# Swapping side chains on a minibinder against a NADAR domain-containing protein

The target is a metazoan NADAR domain-containing protein.

Target sequence: MAQADDASCPAESKGSSLEQAKKNFEFFWRKDSPFSQWHKAKFSVDGQLYNCAEQFMMHQKAVLFGDHAVAEKILTSKDPRAQKSLGRKVKNFDEAAWTGECFNIVKRGNRAKFSQNDSLKSILFATHPRTLVEASPVDTIWGIGLSEDNPLAWDRSTWQGKNLLGLALTEVRDELMGEEQLQV

Starting binder sequence: QSAEELAEARRKFDEFLGRVERFARDQVRRRSDRRELERMIRRARRAEGPFPEIRERLLDFVDLLRFQ

Modelled complex:
């Protein structure tokens, strides 16, 4: 008989339940967070060098839709804002195809970013076992549509967004940690 | 392109604009940046489309502000 993990919690007031929920989440959004797609970090995927996760994401978008001219402009651009702007110009863009691929693309880029930069990897591993959460008040796809200053953000049932960036980072962390445990 | 699909796209876009408006009010500290974002929101409320392009431009400006 498989033993289930002990899930019992002490009886708690509403404030105590909030404090328990805060132990489960690592919020990020704002400034130069290491978890931002715009955070400067050098990494390589399939022999191609990138200067941030946004550059990889926008380059892969251009490649997905066969826009090799835009793909080359993205690779020569140093600025994440310019890289994102170039991504809006990708020809033959198909939203359904992009939606079907973008999570895996963001995961691949972040895996390379964090596995190839030891200081960033240490920062990522230190968040375990919390779920990473992009507390963007405006982004309901990659974030939760709530800022961390909103007390509702600590109640997952109120989230207004999918938190795809937070989930991608959490999966990358757990996969990398699991792989390092197996190497010893 | 049904009228129902267009109305849903408008509703989602208006919800997004409400989020940007609250962000501008609550979290944008520099007054010139806040005024610029509010001007962008006012123009976007009057737009008939394309909503995805307008949304991305607003998100780009929000991203610029939070990266600073």
């Amino acid at each position: 008989m498989a033993q289930a993990d002990d899930a019992s919690c002490p009886a708690e007031s509403k404030g105590s339940s909030l404090e328990q929920a805060k132990k489960n989440f690592e919020f990020f959004w704002r400034k130069d967070s290491p978890f931002s797609q715009w955070h400067k970090a050098k990494f390589s995927v399939d022999g191609q060098l990138y200067n941030c996760a946004e550059q990889f994401m926008m380059h892969q978008k251009a490649v997905l839709f066969g826009d090799h001219a835009v793909a080359e402009k993205i690779l020569t651009s140093k600025d994440p804002r310019a890289q994102k702007s170039l991504g809006r110009k990708v020809k033959n863009f198909d939203e359904a195809a992009w939606t079907g691929e973008c999570f895996n693309i963001v995961k691949r880029g972040n895996r390379a970013k964090f596995s190839q930069n030891d200081s960033l990897k240490s920062i990522l591993f230190a968040t375990h076992p919390r779920t990473l959460v992009e507390a963007s008040p405006v982004d309901t796809i990659w974030g939760i549509g709530l800022s961390e200053d909103n007390p509702l953000a600590w109640d997952r049932s109120t989230w207004q967004g999918k938190n795809l960036l937070g989930l991608a980072l959490t999966e990358v962390r757990d996969e990398l940690m699991g792989e390092e445990q197996l190497q010893v | 392109q049904s009228a129902e699909e267009l109305a849903e796209a408008r509703r989602k876009f208006d919800e997004f604009l409400g989020r940007v408006e609250r962000f501008a009010r609550d979290q944008v500290r520099r007054r010139s940046d806040r005024r610029e974002l509010e001007r962008m929101i006012r123009r976007a409320r009057r737009a008939e489309g394309p909503f995805p392009e307008i949304r991305e431009r607003l998100l780009d400006f929000v991203d610029l502000l939070r990266f600073q």

All structures and changes in binding here are computed predictions, not laboratory measurements.

1. We begin with Arg19Trp, in the binder's first helix, and the variant scores far below the starting design. The arginine lies against the target's Val138, Thr140 and Gln160 and hydrogen bonds to the backbone of its Gly145. With tryptophan, the binder cannot be placed reliably, so we can only infer that a rigid ring is a poor substitute along this target loop. The starting sequence remains our working design.

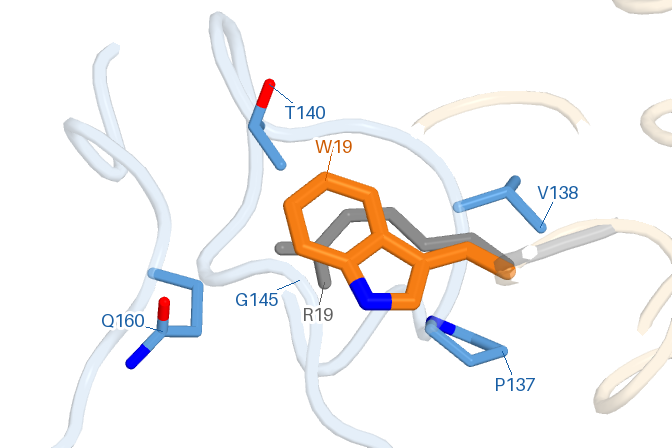
Arg19Trp laid onto the earlier design's pose, with the old side chain gray, the new one orange, and target residues including Val138, Thr140 and Gly145 blue. Dashes in these pictures mark polar contacts in a single prediction; only those that persist from model to model count as bonds in the text.

2. Phe67Tyr, in the third helix, leaves predicted binding about the same. Both rings rest on the target's Trp38. Tyrosine also reaches target Arg30 and Lys31 and hydrogen bonds with the latter's backbone. These extra contacts bring no clear benefit, so we keep phenylalanine.

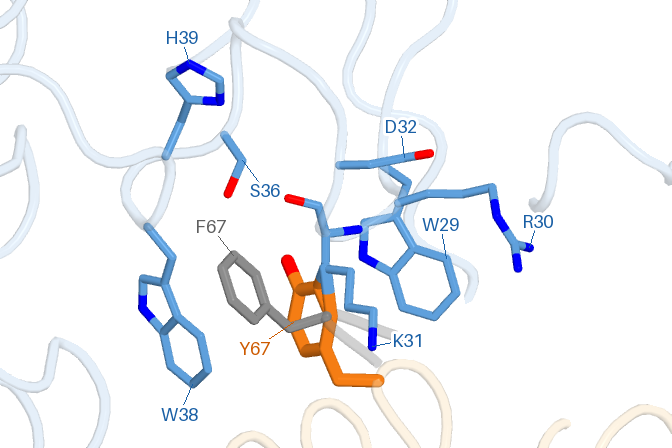
Phe67Tyr beside the target's Arg30, Lys31 and Trp38.

3. With Arg19Glu, Gln27Ile and Asp60Trp together, predicted binding is far weaker. The swaps reverse the charge facing the target's Val138 loop, remove a hydrogen bond partner for its Arg30, and take away the acid that pairs with its Lys84 and Arg88. No dependable pose emerges, and any of the three could be responsible. We keep none.

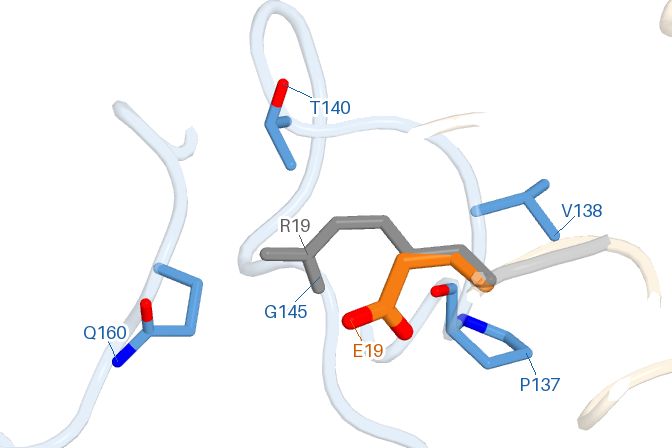
Arg19Glu laid onto the earlier design's pose, near target Val138, Thr140 and Gln160.

4. Next come Arg57Gln, Leu59Trp and Phe67Asp, all in the third helix, and this variant scores above the working design. Binder Arg57 sits close to the target's Arg88, positive against positive, whereas glutamine is neutral and makes no lasting contact. Tryptophan at 59 keeps leucine's contact with target Val138 and extends to Asp139. Aspartate at 67 trades packing on target Trp38 for a salt bridge to Lys31. Better charge matching and broader packing may both help, but we cannot separate them. All three swaps enter the working design.

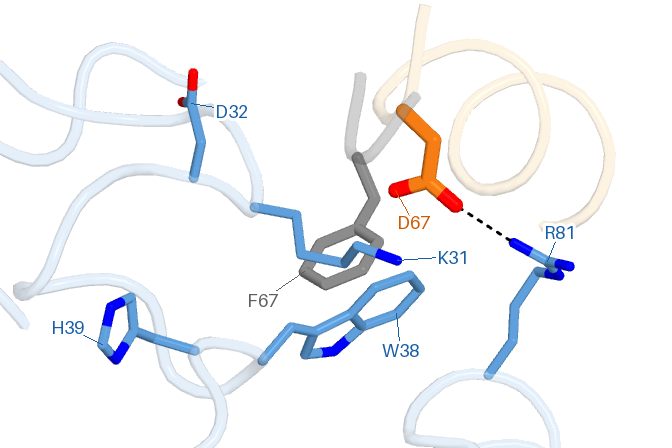
Phe67Asp with target Lys31, Trp38 and Arg81.

5. Leu64Tyr scores about level with the working design. This third-helix leucine only grazes the target's Arg81, while tyrosine settles against it. Fuller contact here apparently adds little, and leucine stays.

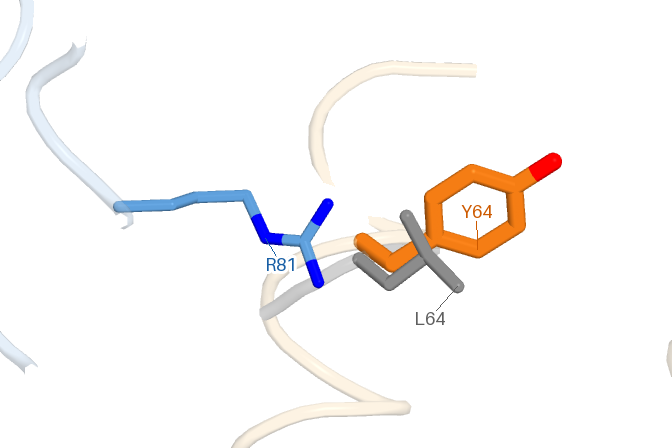
Leu64Tyr next to the target's Arg81.

6. Pairing Gln27Tyr with Asp67Thr weakens predicted binding. In the binder's first helix, Gln27 now hydrogen bonds to target Ser147 and Asp149. Tyrosine keeps the first bond and leans on target Pro137, but loses the second. Threonine at 67 touches target Lys31 and Trp38 without the salt bridge. The lost polar contacts may outweigh the new packing, though neither swap is tested alone. We drop both.

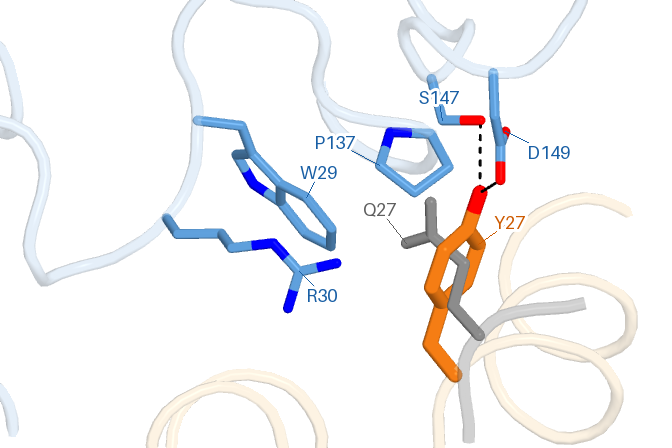
Gln27Tyr among target Pro137, Ser147 and Asp149.

7. Asp60Tyr with Val62Thr, both in the third helix, scores far below the working design. Beforehand, the aspartate forms a salt bridge with target Arg88, and the valine sits against target Trp29 and Val138. The variant has no trustworthy placement. Losing a charge and making a hydrophobic contact more polar are both plausible costs, and neither swap is kept.

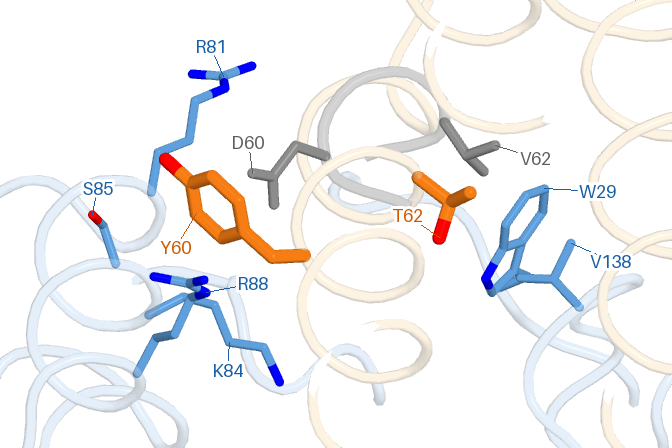
Val62Thr and Asp60Tyr with target Trp29, Arg88 and Val138.

8. Now we try Arg19Gln and Gln27Asn, and predicted binding is much weaker. Binder Arg19 spans the target's Pro137, Val138, Thr140 and Gly145, while binder Gln27 reaches its Ser147 and Asp149. Both replacements are polar but shorter, so they may fall short of these partners, although the pose is too uncertain to tell. The working design stands.

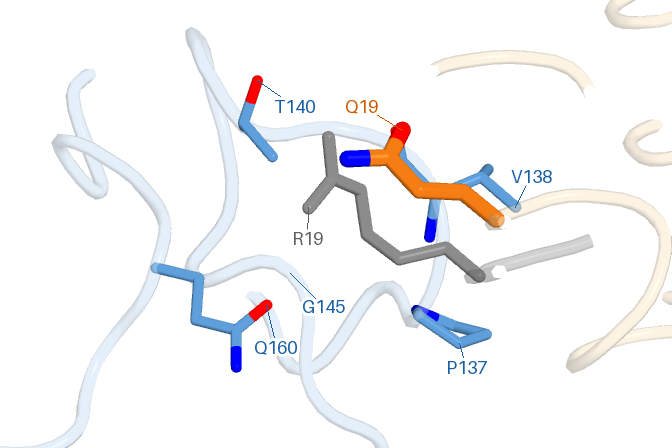
Arg19Gln beside target Pro137, Val138, Thr140 and Gly145.

9. Asp60Glu makes essentially no difference to predicted binding. The longer acid keeps the salt bridge to target Arg88 and adds a hydrogen bond to Ser85 on the same target helix. Elsewhere, some contacts form while binder Val62 loses its packing, so gains and losses may cancel. We stay with aspartate.

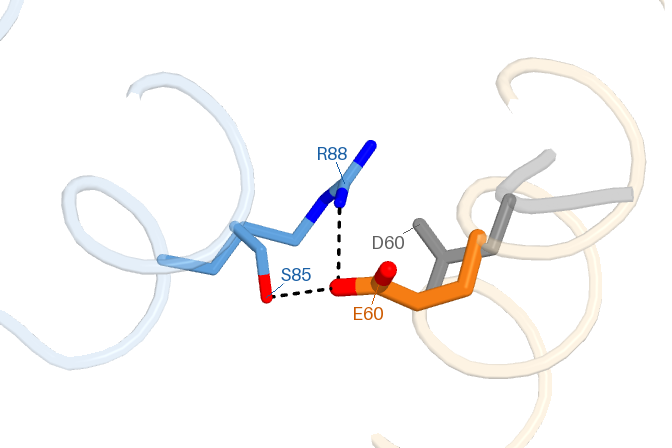
Asp60Glu with the target's Ser85 and Arg88.

10. The variant carrying Val20Ile, Trp59Val and Arg66Val scores far below the working design. Isoleucine at 20, in the first helix, meets target Val138 more fully, but valine at 59 loses that residue and retains only Asp139. Valine at 66, in the third helix, touches target Trp29 and Arg30, giving up Trp38 and a backbone hydrogen bond. The whole binder shifts, and its Asp63 loses hold of target Trp38 and Lys84. Shrinking two large side chains may unseat the helix. We discard all three swaps.

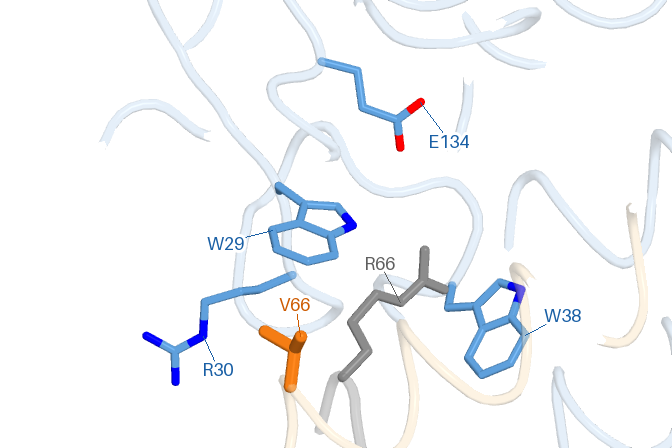
Arg66Val near target Trp29, Arg30, Trp38 and Glu134.

11. With Arg66Ile and Asp67Trp, predicted binding is stronger. Isoleucine preserves the arginine's packing against target Trp29 and Trp38. Tryptophan gives up the salt bridge to target Lys31 but spreads across Lys31, Trp38 and Pro80. This patch of rings and a long lysine chain seems to suit hydrophobic partners, though neither swap can take the credit alone. Both join the working design.

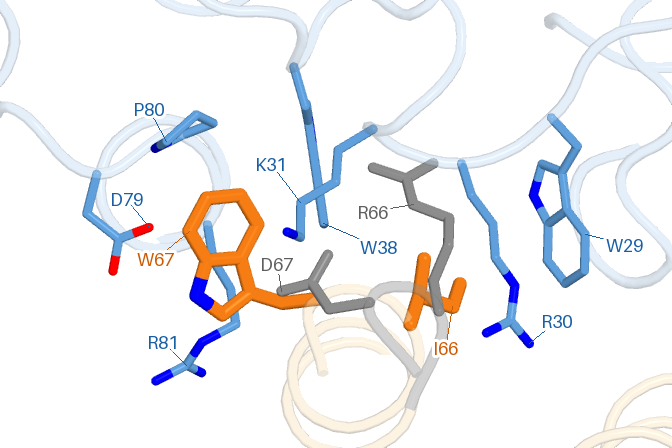
Asp67Trp and Arg66Ile with target Trp29, Lys31, Trp38 and Pro80.

12. Asp63Asn, in the third helix, scores far below the working design. The aspartate nestles against target Trp38, Arg81 and Lys84 and forms salt bridges with Lys84 and Arg88. Asparagine retains only Trp38, and binder Trp67 also slips off target Pro80. Because the amide is nearly the same size as the acid, the missing charge is the likely cause. Aspartate stays.

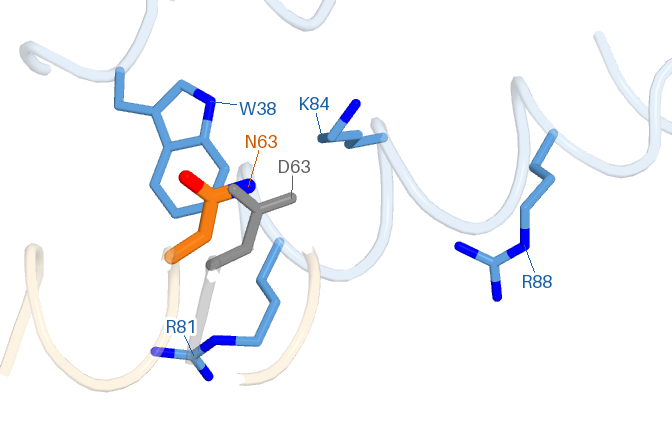
Asp63Asn among target Trp38, Arg81, Lys84 and Arg88.

13. Combining Glu56Gln and Asp63Ser makes predicted binding far weaker. Binder Glu56 rests against target Arg88, which is also a salt bridge partner of binder Asp63. With both acids neutralized, there is no reliable pose to inspect. The previous variant suggests that losing the charge at 63 could suffice, leaving the role of 56 unresolved. We keep both acids.

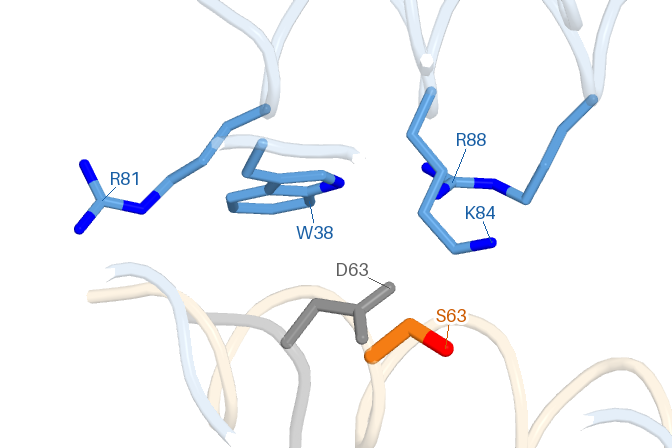
Asp63Ser with target Trp38, Arg81, Lys84 and Arg88.

14. For Trp59Arg, predicted binding is much weaker. Tryptophan covers target Val138 and Asp139, whereas arginine only brushes them and forms no salt bridge with that aspartate. The site appears to favor broad packing over an opposite charge, so we retain tryptophan.

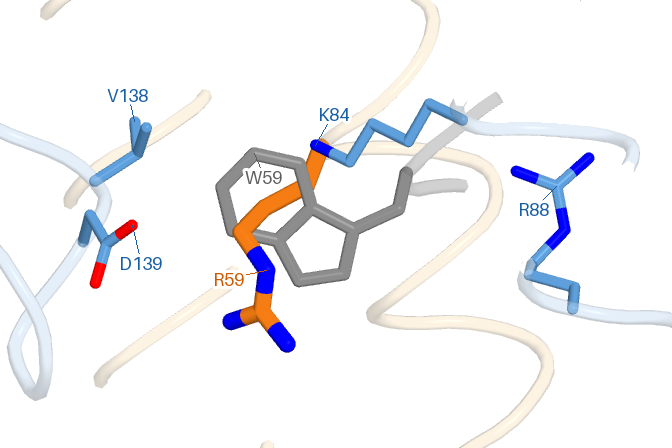
Trp59Arg near target Lys84, Arg88, Val138 and Asp139.

15. Arg19Tyr together with Val20Ile scores far below the working design. The arginine now hydrogen bonds to the backbone of target Val138 and lies along Val138 and Thr140, while binder Val20 hardly reaches the target. The variant cannot be positioned with confidence. The earlier tryptophan result points toward the loss of arginine, but isoleucine may contribute too. Neither is carried forward.

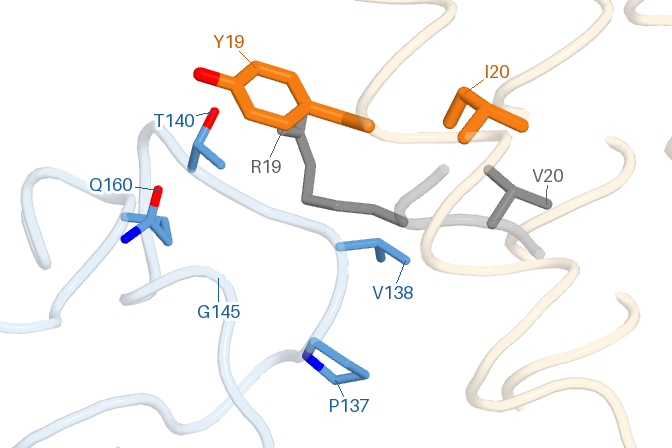
Arg19Tyr and Val20Ile beside target Pro137, Val138 and Thr140.

16. With Arg19Lys, Glu56Lys and Asp60Phe, predicted binding is far weaker, and the pose is uncertain. Lysine at 19 keeps the charge but lacks the flat, hydrogen-bonding head that arginine offers the target's Val138 loop. The other swaps replace two acids beside target Arg88 with a positive charge and a nonpolar ring. Either region could explain the result, so we cannot judge lysine at 19 alone. The working design is unchanged.

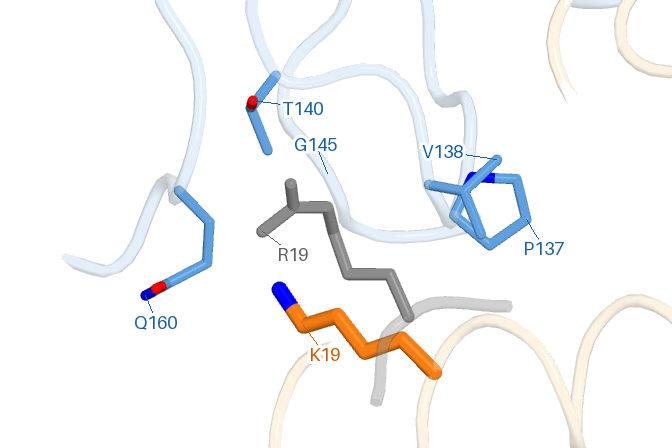
Arg19Lys near target Val138, Thr140 and Gly145.

17. We return to Asp60Glu, and the variant scores above the working design. Aspartate offers just the salt bridge to target Arg88. Glutamate keeps it, hydrogen bonds to target Ser85, and lies against both residues. That packing is absent in variant 9, where the same swap makes no clear difference. The binder now carries Ile66 and Trp67, which may seat the helix so that the extra length becomes useful. We keep glutamate.

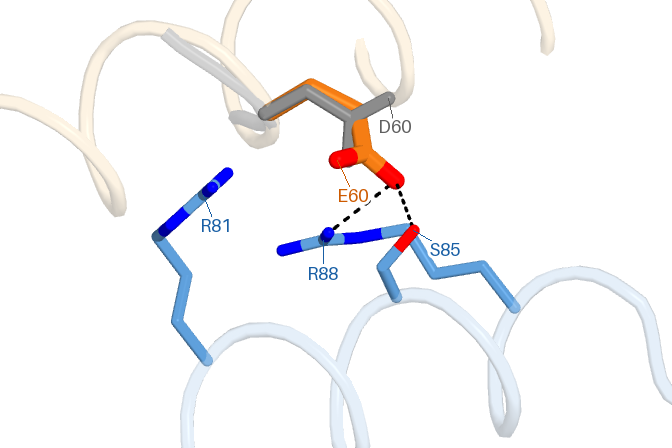
Asp60Glu beside target Arg81, Ser85 and Arg88.

This gives us the best design overall, carrying Arg57Gln, Leu59Trp, Asp60Glu, Arg66Ile and Phe67Trp. Its predicted binding is far stronger than that of the starting design, and its interface is modelled with confidence.

Final binder sequence: QSAEELAEARRKFDEFLGRVERFARDQVRRRSDRRELERMIRRARRAEGPFPEIREQLWEFVDLLIWQ

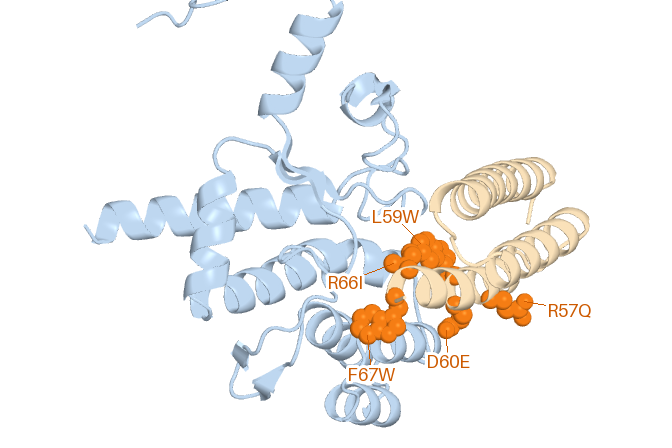
The whole final complex, with the target pale blue, the binder pale orange, and side chains that differ from the start as orange spheres.

So what does this target want? The predictions favor acids facing its positively charged helix: aspartate at binder position 63 for target Lys84 and Arg88, and an acid at 60, preferably glutamate in the final setting. Along the target's Val138 loop, they favor arginine at 19 and tryptophan at 59. Around target Trp29 and Trp38, they favor isoleucine at 66 and tryptophan at 67, a benefit seen only as a pair. Binder Phe23 also touches target Trp29 and Val138, but is never varied.

The predictions argue against neutralizing position 63, replacing the arginine at 19, or putting arginine at 59. Keeping positive charge at 56 and 57 away from target Arg88 also looks sensible, although no variant isolates that effect. And extra contacts alone, as with tyrosine at 64 or 67, need not strengthen predicted binding.